# Side-chain swaps in a nanobody against a putative endonuclease

The target is a putative endonuclease from Flavobacteriaceae, possibly a single domain of it: MFFVYILFSKKLNRYYIGFTSNLSQRLDFHHNDTQSRKFTYKAEDWILHFTLECKSKEQAMAIEKHIKAMKSKTYIQNLVKYPEIKHKLLSKYNV

Its site spans strands and neighbouring helices, mixing hydrophobic side chains with polar groups.

The binder is a nanobody, starting from this sequence: EVQLVESGGGLVQAGGSLRLSCVASGITVSTHALAWYRQPPGNERDWVATIYRSYIRYADSVKGRFTVSRDNAKNTLYLQMNSLEPEDTATYYCWDTNSQIWGQGTLVTVSS

Structure prediction before any mutation:
């Protein structure tokens, strides 16, 4: 079981997109472990903005890659605002 | 269908306390990433706290005064608010990050 997740920093006005098999552990990394915090090291106000449970690693990687490729804060905001978008992503990348 | 229903808001004097509840149906609070947000009058919705399993985070403005918790048997999320200030006046919403569903909100008014 894998998750795509997005963190937001209001201080930096930036999103971080990732995927993991263990969301709880990964969230702890982003706040405690500087080695795995390479991008999120720049601020301490990262909040969990979005999660999406995926059937496989391949599905999670494909969706993460898609979201990163959009390079759009508006798209990321819409992922939360419109639940139908996550359903479309799960269907499109049903691997 | 997923529903989140907040309650416990009201009028309280500065320095007082309130406990908000968010009763969930259609989801299991113990397995979801849940959050409290608040919307002060005429302002944007601001993050307050997040709870996911043992992971708990608070906005700097509420640290040490607010405590998020849950009761898995009642499928309920709580926000204990102590040492309330007029700046805490807002409509408080619970949010399920997994289903992306908001509750209807509960109004908290803190008077001096």
């Amino acid at each position: 079981m894998f998750f795509v997740y997005i963190l937001f920093s209001k201080k930096l006005n930036r999103y971080y997109i990732g995927f993991t098999s263990n969301l709880s552990q990964r969230l702890d990394f982003h706040h405690n472990d500087t080695q795995s915090r390479k991008f999120t090291y720049k601020a301490e106000d990262w909040i969990l903005h979005f999660t999406l449970e995926c059937k496989s690693k391949e599905q999670a990687m494909a969706i993460e890659k898609h979201i990163k490729a959009m390079k759009s804060k508006t798209y990321i905001q819409n992922l939360v605002k419109y639940p139908e978008i996550k359903h479309k992503l799960l269907s499109k990348y049903n691997v | 269908e997923v529903q989140l229903v907040e309650s416990g808001g009201g009028l309280v004097q500065a320095g007082g306390s309130l406990r908000l509840s968010c009763v969930a149906s259609g989801i299991t609070v113990s397995t979801h990433a849940l959050a409290w947000y608040r919307q002060p009058p005429g302002n944007e919705r601001d993050w307050v706290a997040t709870i996911y399993r043992s992971y708990i985070r608070y906005a700097d403005s509420v640290k040490g005064r607010f405590t998020v918790s849950r009761d898995n048997a009642k499928n309920t999320l709580y926000l204990q608010m102590n040492s309330l200030e007029p700046e805490d006046t807002a409509t408080y919403y619970c949010w399920d990050t997994n289903s992306q569903i908001w509750g209807q909100g509960t109004l908290v008014t803190v008077s001096s």

All structures and binding outcomes here come from computation rather than measurement. Numbering is sequential along each chain and follows no antibody scheme. Every swap alters the binder, and each trial builds on the running best.

1. What would you expect from Gln100Leu? This CDR3 glutamine lies against target Phe50, Val80 and Lys86, hydrogen-bonding to Lys86 and the Leu79 and Val80 backbones. Expect much stronger binding; this becomes the running best. Leucine loses those bonds but keeps the packing and adds target Pro83, suggesting that the patch prefers a hydrophobic partner. Elsewhere, binder Thr97 and Asn98 gain hydrogen bonds to target Thr51, while binder Asp46 loses its salt bridge to target Lys10.

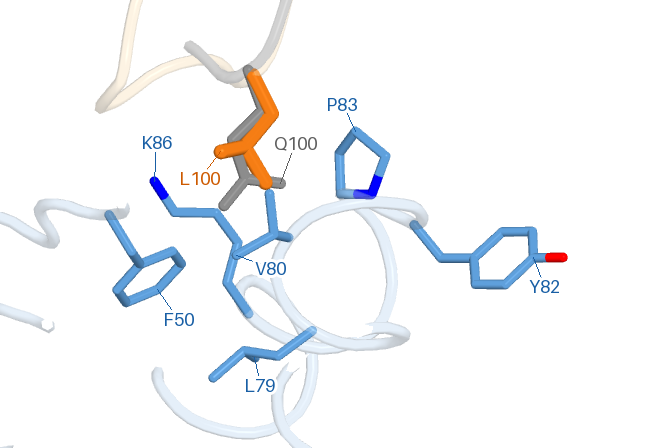
Gln100Leu beside target Phe50, Val80, Pro83 and Lys86, with the old side chain gray, the new orange and the target blue. Each close-up shows one of several predicted models, with close polar atoms joined by dashes; the description keeps to bonds found in a majority of the models.

2. Does Arg57Asn with Asn98Pro help, hurt or do neither? CDR2's Arg57 hydrogen-bonds to target His31 and the Glu44 backbone, and CDR3's Asn98 to target Thr51 and Lys86. The pair is predicted to hurt badly, and no reliable pose emerges. Proline may distort the CDR3 backbone, but the two effects cannot be separated here.

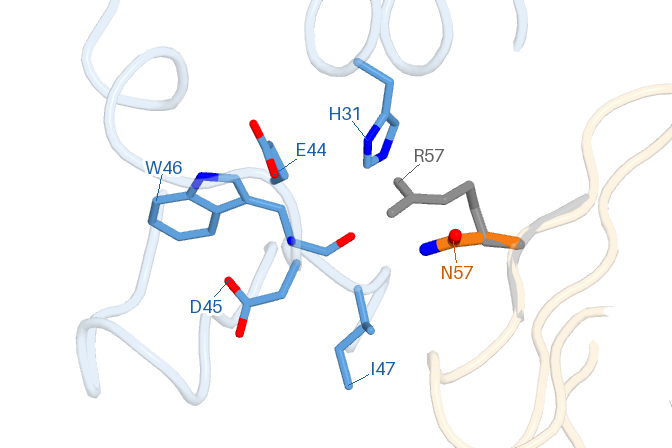
Arg57Asn, laid onto the earlier pose, near target His31, Glu44 and Trp46.

3. Does Ala33Asn with Tyr55Ile strengthen modelled binding? CDR1's Ala33 grazes target Leu48 and Thr51; CDR2's Tyr55 rests on target Leu27 and His31, hydrogen-bonding to the latter. No, predicted binding gets much weaker. The binder's placement becomes uncertain, perhaps through losing the ring or crowding in an asparagine.

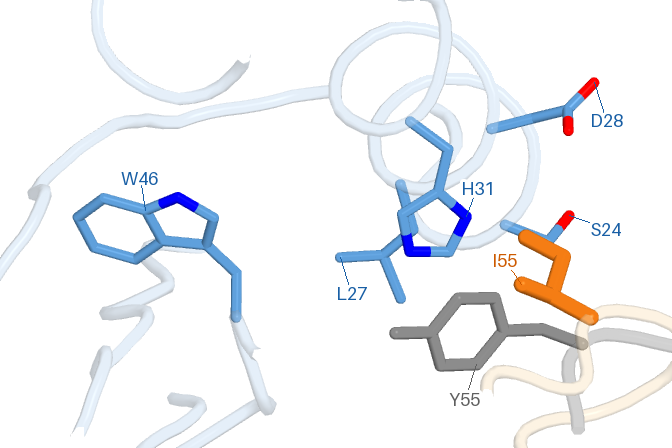
Tyr55Ile beside target Leu27, Asp28 and His31.

4. Is Thr97Tyr expected to make the binder stickier? This CDR3 threonine touches target Phe50 and hydrogen-bonds to target Thr51. No, predicted binding is about unchanged. Tyrosine meets target Leu48 and His49 and bonds to Lys86 and the Leu48 backbone. Binder Asn98, however, loses hydrogen bonds to target Thr51 and Lys86, so gains and losses may cancel.

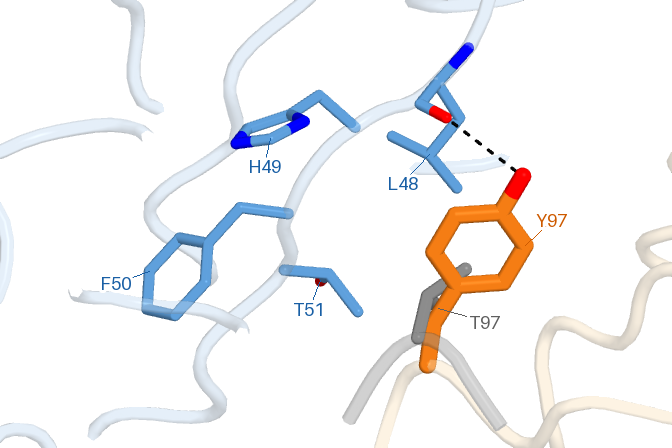
Thr97Tyr beside target Leu48, His49, Phe50 and Thr51.

5. What is your verdict on Tyr52Leu with Arg53Asn: help, hindrance or neither? In CDR2, Tyr52 sits against target Leu23 and Ser24, and Arg53 just brushes that serine. A hindrance, by prediction. The binder adopts a different pose, with Leu52 on target Leu48, His49 and Phe50, so the original pair may help set its orientation.

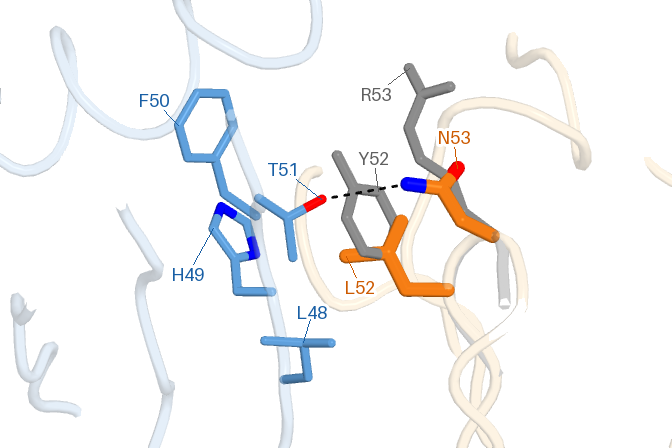
Tyr52Leu and Arg53Asn near target Leu48 through Thr51, with the old binder laid onto the new pose.

6. Which has the stronger predicted binding, Thr97Tyr with Asn98Ala or the running best? Binder Thr97 contacts target Phe50 and Thr51, while Asn98 bonds to target Thr51 and Lys86. The variant is predicted stronger, and both swaps carry forward. Tyr97 again meets target Leu48 and His49, and Ala98 keeps a backbone bond to target Lys86. Comparison with trial 4 credits alanine in this setting, perhaps because it removes a polar side chain left without a partner.

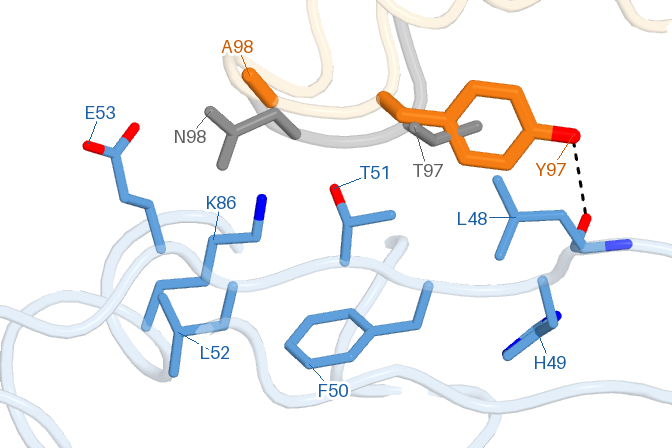
Thr97Tyr and Asn98Ala near target Leu48, His49, Thr51 and Lys86.

7. What would you expect from Tyr52Phe with Leu100Trp? Tyr52 now contacts target Leu23, Ser24 and Leu27, and Leu100 contacts target Val80, Pro83 and Lys86. Expect far weaker binding. Phenylalanine keeps its neighbours, while tryptophan trades target Val80 for Phe50 and Leu79. Its bulk may fit poorly, though the missing tyrosine hydroxyl could also matter.

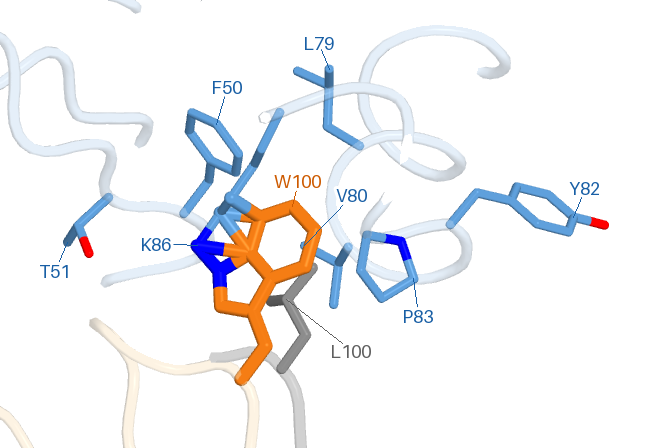
Leu100Trp among target Phe50, Leu79, Val80, Pro83 and Lys86.

8. How would you rate Ser54Asn with Leu100Met: helpful, harmful or neutral? CDR2's Ser54 skims target Asp28, and Leu100 sits on target Val80, Pro83 and Lys86. The pair is predicted to hurt. Methionine adds target Tyr82, but binder Trp95 loses target Val80. A longer, more flexible chain may unsettle nearby packing, although neither swap is isolated.

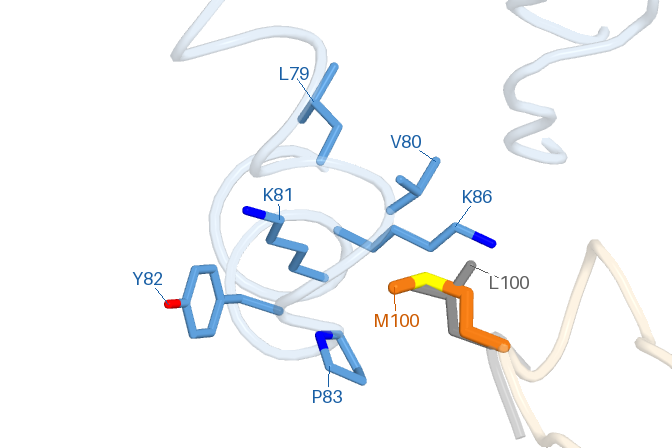
Leu100Met near target Val80, Tyr82, Pro83 and Lys86.

9. Does Trp95Leu with Tyr97Ala strengthen predicted binding? In CDR3, Trp95 leans on target Val80, and Tyr97 on target Leu48 and His49. No, computed binding is far weaker, with no dependable pose. Removing both rings probably strips away too much packing surface.

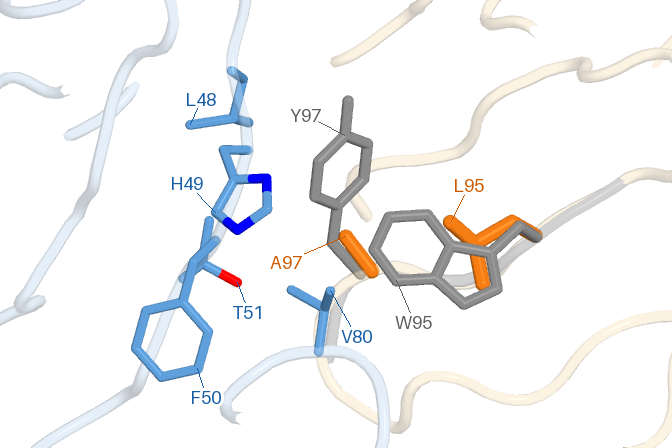
Trp95Leu and Tyr97Ala, laid onto the earlier pose, near target Leu48, His49 and Val80.

10. Is Ser54Ala with Leu100Tyr expected to be stickier? Ser54 lightly touches target Asp28, while Leu100 covers target Val80, Pro83 and Lys86. No, it is predicted to be much less sticky. Ala54 makes no lasting contact; Tyr100 adds target Phe50, but binder Tyr97 loses its bond to target Lys86. The larger ring may displace the loop, and losing the serine could contribute.

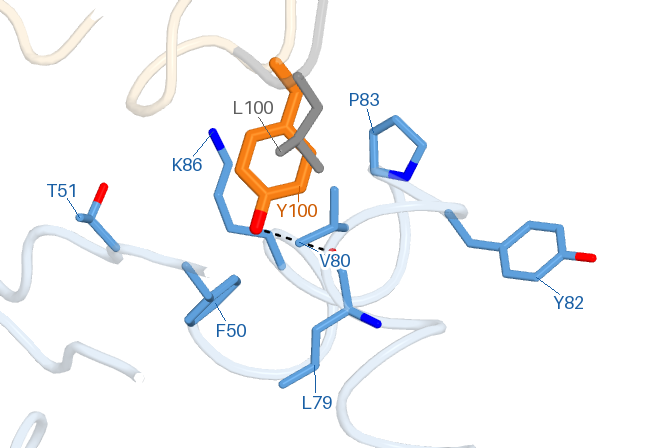
Leu100Tyr among target Phe50, Val80, Pro83 and Lys86.

11. Is Tyr52Glu a help, a hindrance or neither? The tyrosine lies across target Leu23, Ser24 and Leu27. A large predicted hindrance, leaving the pose unresolved. This lone swap suggests that a carboxylate cannot replace a ring against these leucines, where it would shed water without gaining a charged partner.

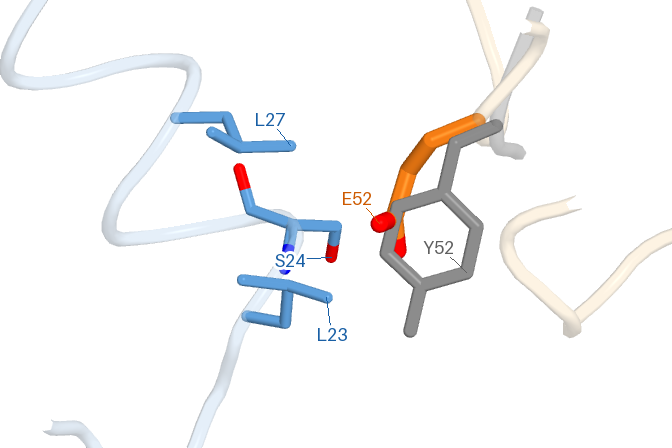
Tyr52Glu beside target Leu23, Ser24 and Leu27.

12. Which has the higher modelled affinity, Val29Leu or the running best? Val29, in CDR1, has no consistent target contact. The running best is predicted stronger. Leucine makes no steady contact either, so the interface does not explain the loss.

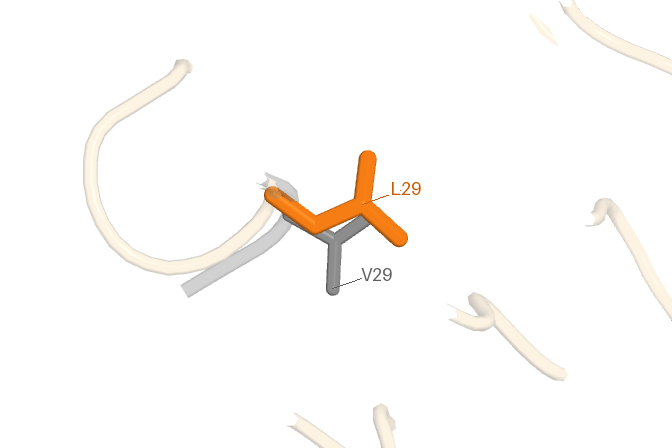
Val29Leu, with no target residue close enough to draw.

13. What would you expect from Arg57Tyr with Leu100Ser? Arg57 touches and hydrogen-bonds to target His31; Leu100 meets target Val80, Pro83 and Lys86. Expect much weaker binding. Tyr57 keeps target His31 and adds Ile47, while Ser100 bonds to target Lys86 but leaves Val80. Lost hydrophobic packing may outweigh the gains, which include a salt bridge from binder Glu44 to target Lys81.

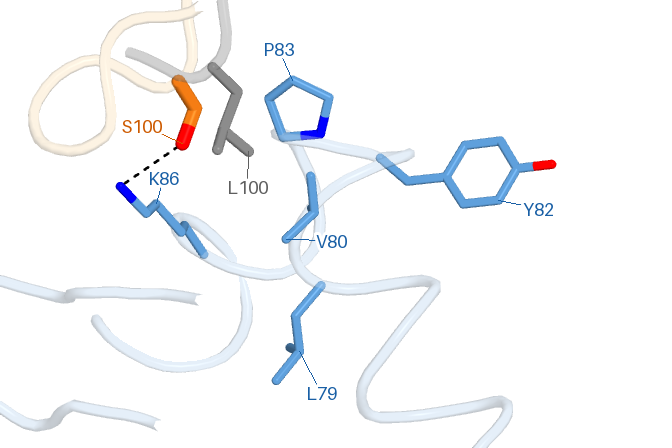
Leu100Ser near target Val80, Pro83 and Lys86.

14. Does Tyr55Asn with Leu100Lys help, hurt or do neither? Tyr55 rests on target Leu27, and Leu100 on target Val80, Pro83 and Lys86. The pair is predicted to hurt severely, and the binder cannot be placed reliably. Both swaps put polar groups against hydrophobic surface, and the new lysine may also repel target Lys86.

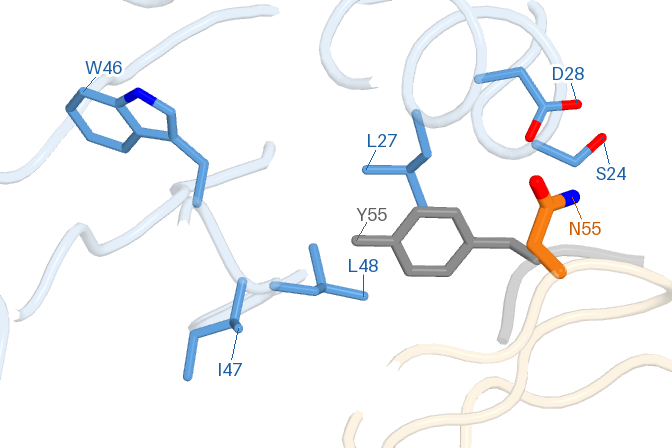
Tyr55Asn, laid onto the earlier pose, near target Ser24, Leu27 and Asp28.

15. Does Arg57Asn with Leu100Ser strengthen computed binding? Arg57 engages target His31, while Leu100 covers target Val80, Pro83 and Lys86. No, modelled binding gets far weaker. Asn57 touches target His31 and bonds to the Trp46 backbone. Ser100 again bonds to target Lys86 but loses Val80; as the swap shared with trial 13, it is the likelier cause.

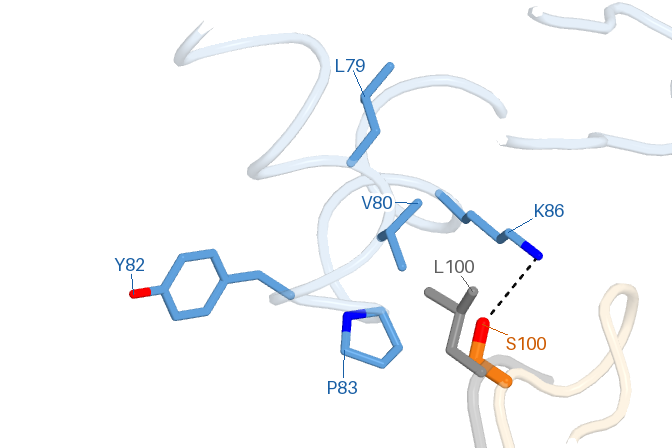
Leu100Ser beside target Leu79, Val80, Pro83 and Lys86.

16. Is Tyr52Arg with Arg53Leu expected to make the binder stickier? Tyr52 contacts target Leu23, Ser24 and Leu27, and Arg53 leans on the same serine. No, it is predicted to be far less sticky, with no convincing pose. As in trial 11, charge at binder position 52 may suit the leucines poorly, though Arg53Leu could share the blame.

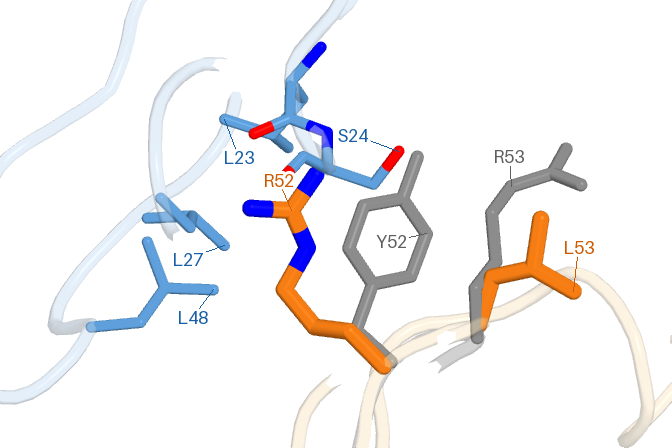
Tyr52Arg and Arg53Leu, laid onto the earlier pose, near target Leu23, Ser24 and Leu27.

17. What is your verdict on His32Arg with Arg57Asn? CDR1's His32 has no regular target partner, while Arg57 touches and hydrogen-bonds to target His31. A predicted help, and both swaps carry forward. Arg32 makes no steady contact; Asn57 stays against target His31 and bonds to the Trp46 backbone. That short polar link may be useful, but neither swap earns sole credit. The result also suggests that asparagine's companion swaps drove the losses in trials 2 and 15.

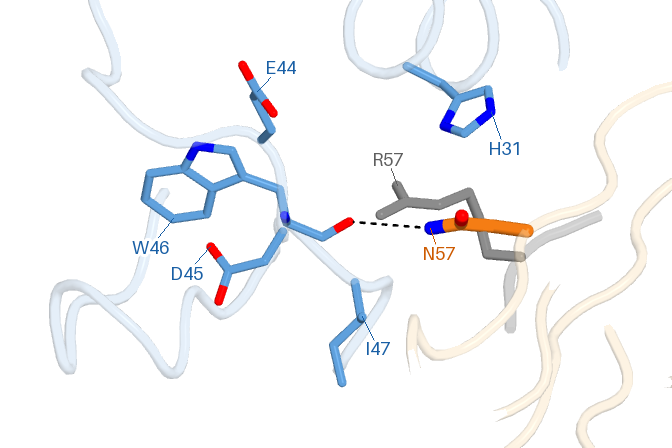
Arg57Asn near target His31, Trp46 and Ile47.

18. Which has the stronger computed binding, Tyr52Leu with Tyr55Leu or the running best? Tyr52 meets target Leu23 and Ser24, and Tyr55 meets target Leu27, Asp28 and His31. The running best is predicted stronger. Leu52 keeps its neighbours, but Leu55 trades target His31 for Ser24. Binder Arg53 loses target Ser24, and binder Asn57 its bond to target Trp46, so the rings may help seat CDR2.

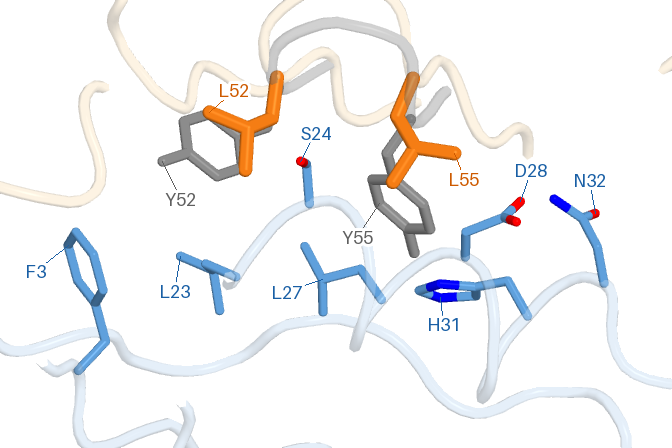
Tyr52Leu and Tyr55Leu near target Leu23, Ser24, Leu27, Asp28 and His31.

The overall best comes from trial 17 and carries His32Arg, Arg57Asn, Thr97Tyr, Asn98Ala and Gln100Leu. It is predicted to bind far better than the start, with a confidently modelled interface.

Its sequence is: EVQLVESGGGLVQAGGSLRLSCVASGITVSTRALAWYRQPPGNERDWVATIYRSYINYADSVKGRFTVSRDNAKNTLYLQMNSLEPEDTATYYCWDYASLIWGQGTLVTVSS

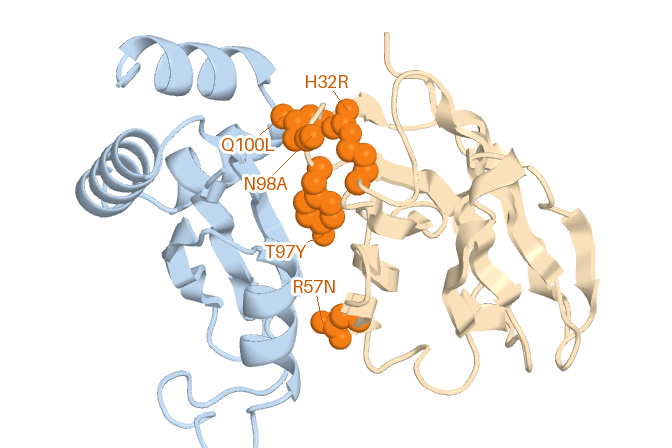
The final complex, with the target pale blue, the binder pale orange and side chains that differ from the start as orange spheres.

For this target, the predictions favor a medium-sized, branched hydrophobic residue at binder position 100: leucine against target Val80, Pro83 and Lys86 gives the clearest single gain. Nearby, they favor Trp95 on target Val80 and Tyr97 on target Leu48 and His49, the tyrosine paired with a small Ala98.

In CDR2, they favor tyrosines at 52 and 55 along the target helix from Leu23 to His31. A short, polar Asn57 reaching the backbone of target Trp46 does well alongside binder Arg32, and framework Trp47 rests on target Ile47.

The predictions disfavor charge at binder position 52, loss of the interface rings, proline at 98, and bulky, flexible or polar replacements for Leu100, although most of this evidence comes from paired swaps. Extra contacts alone do not ensure stronger predicted binding; well-fitted hydrophobic packing appears to matter more.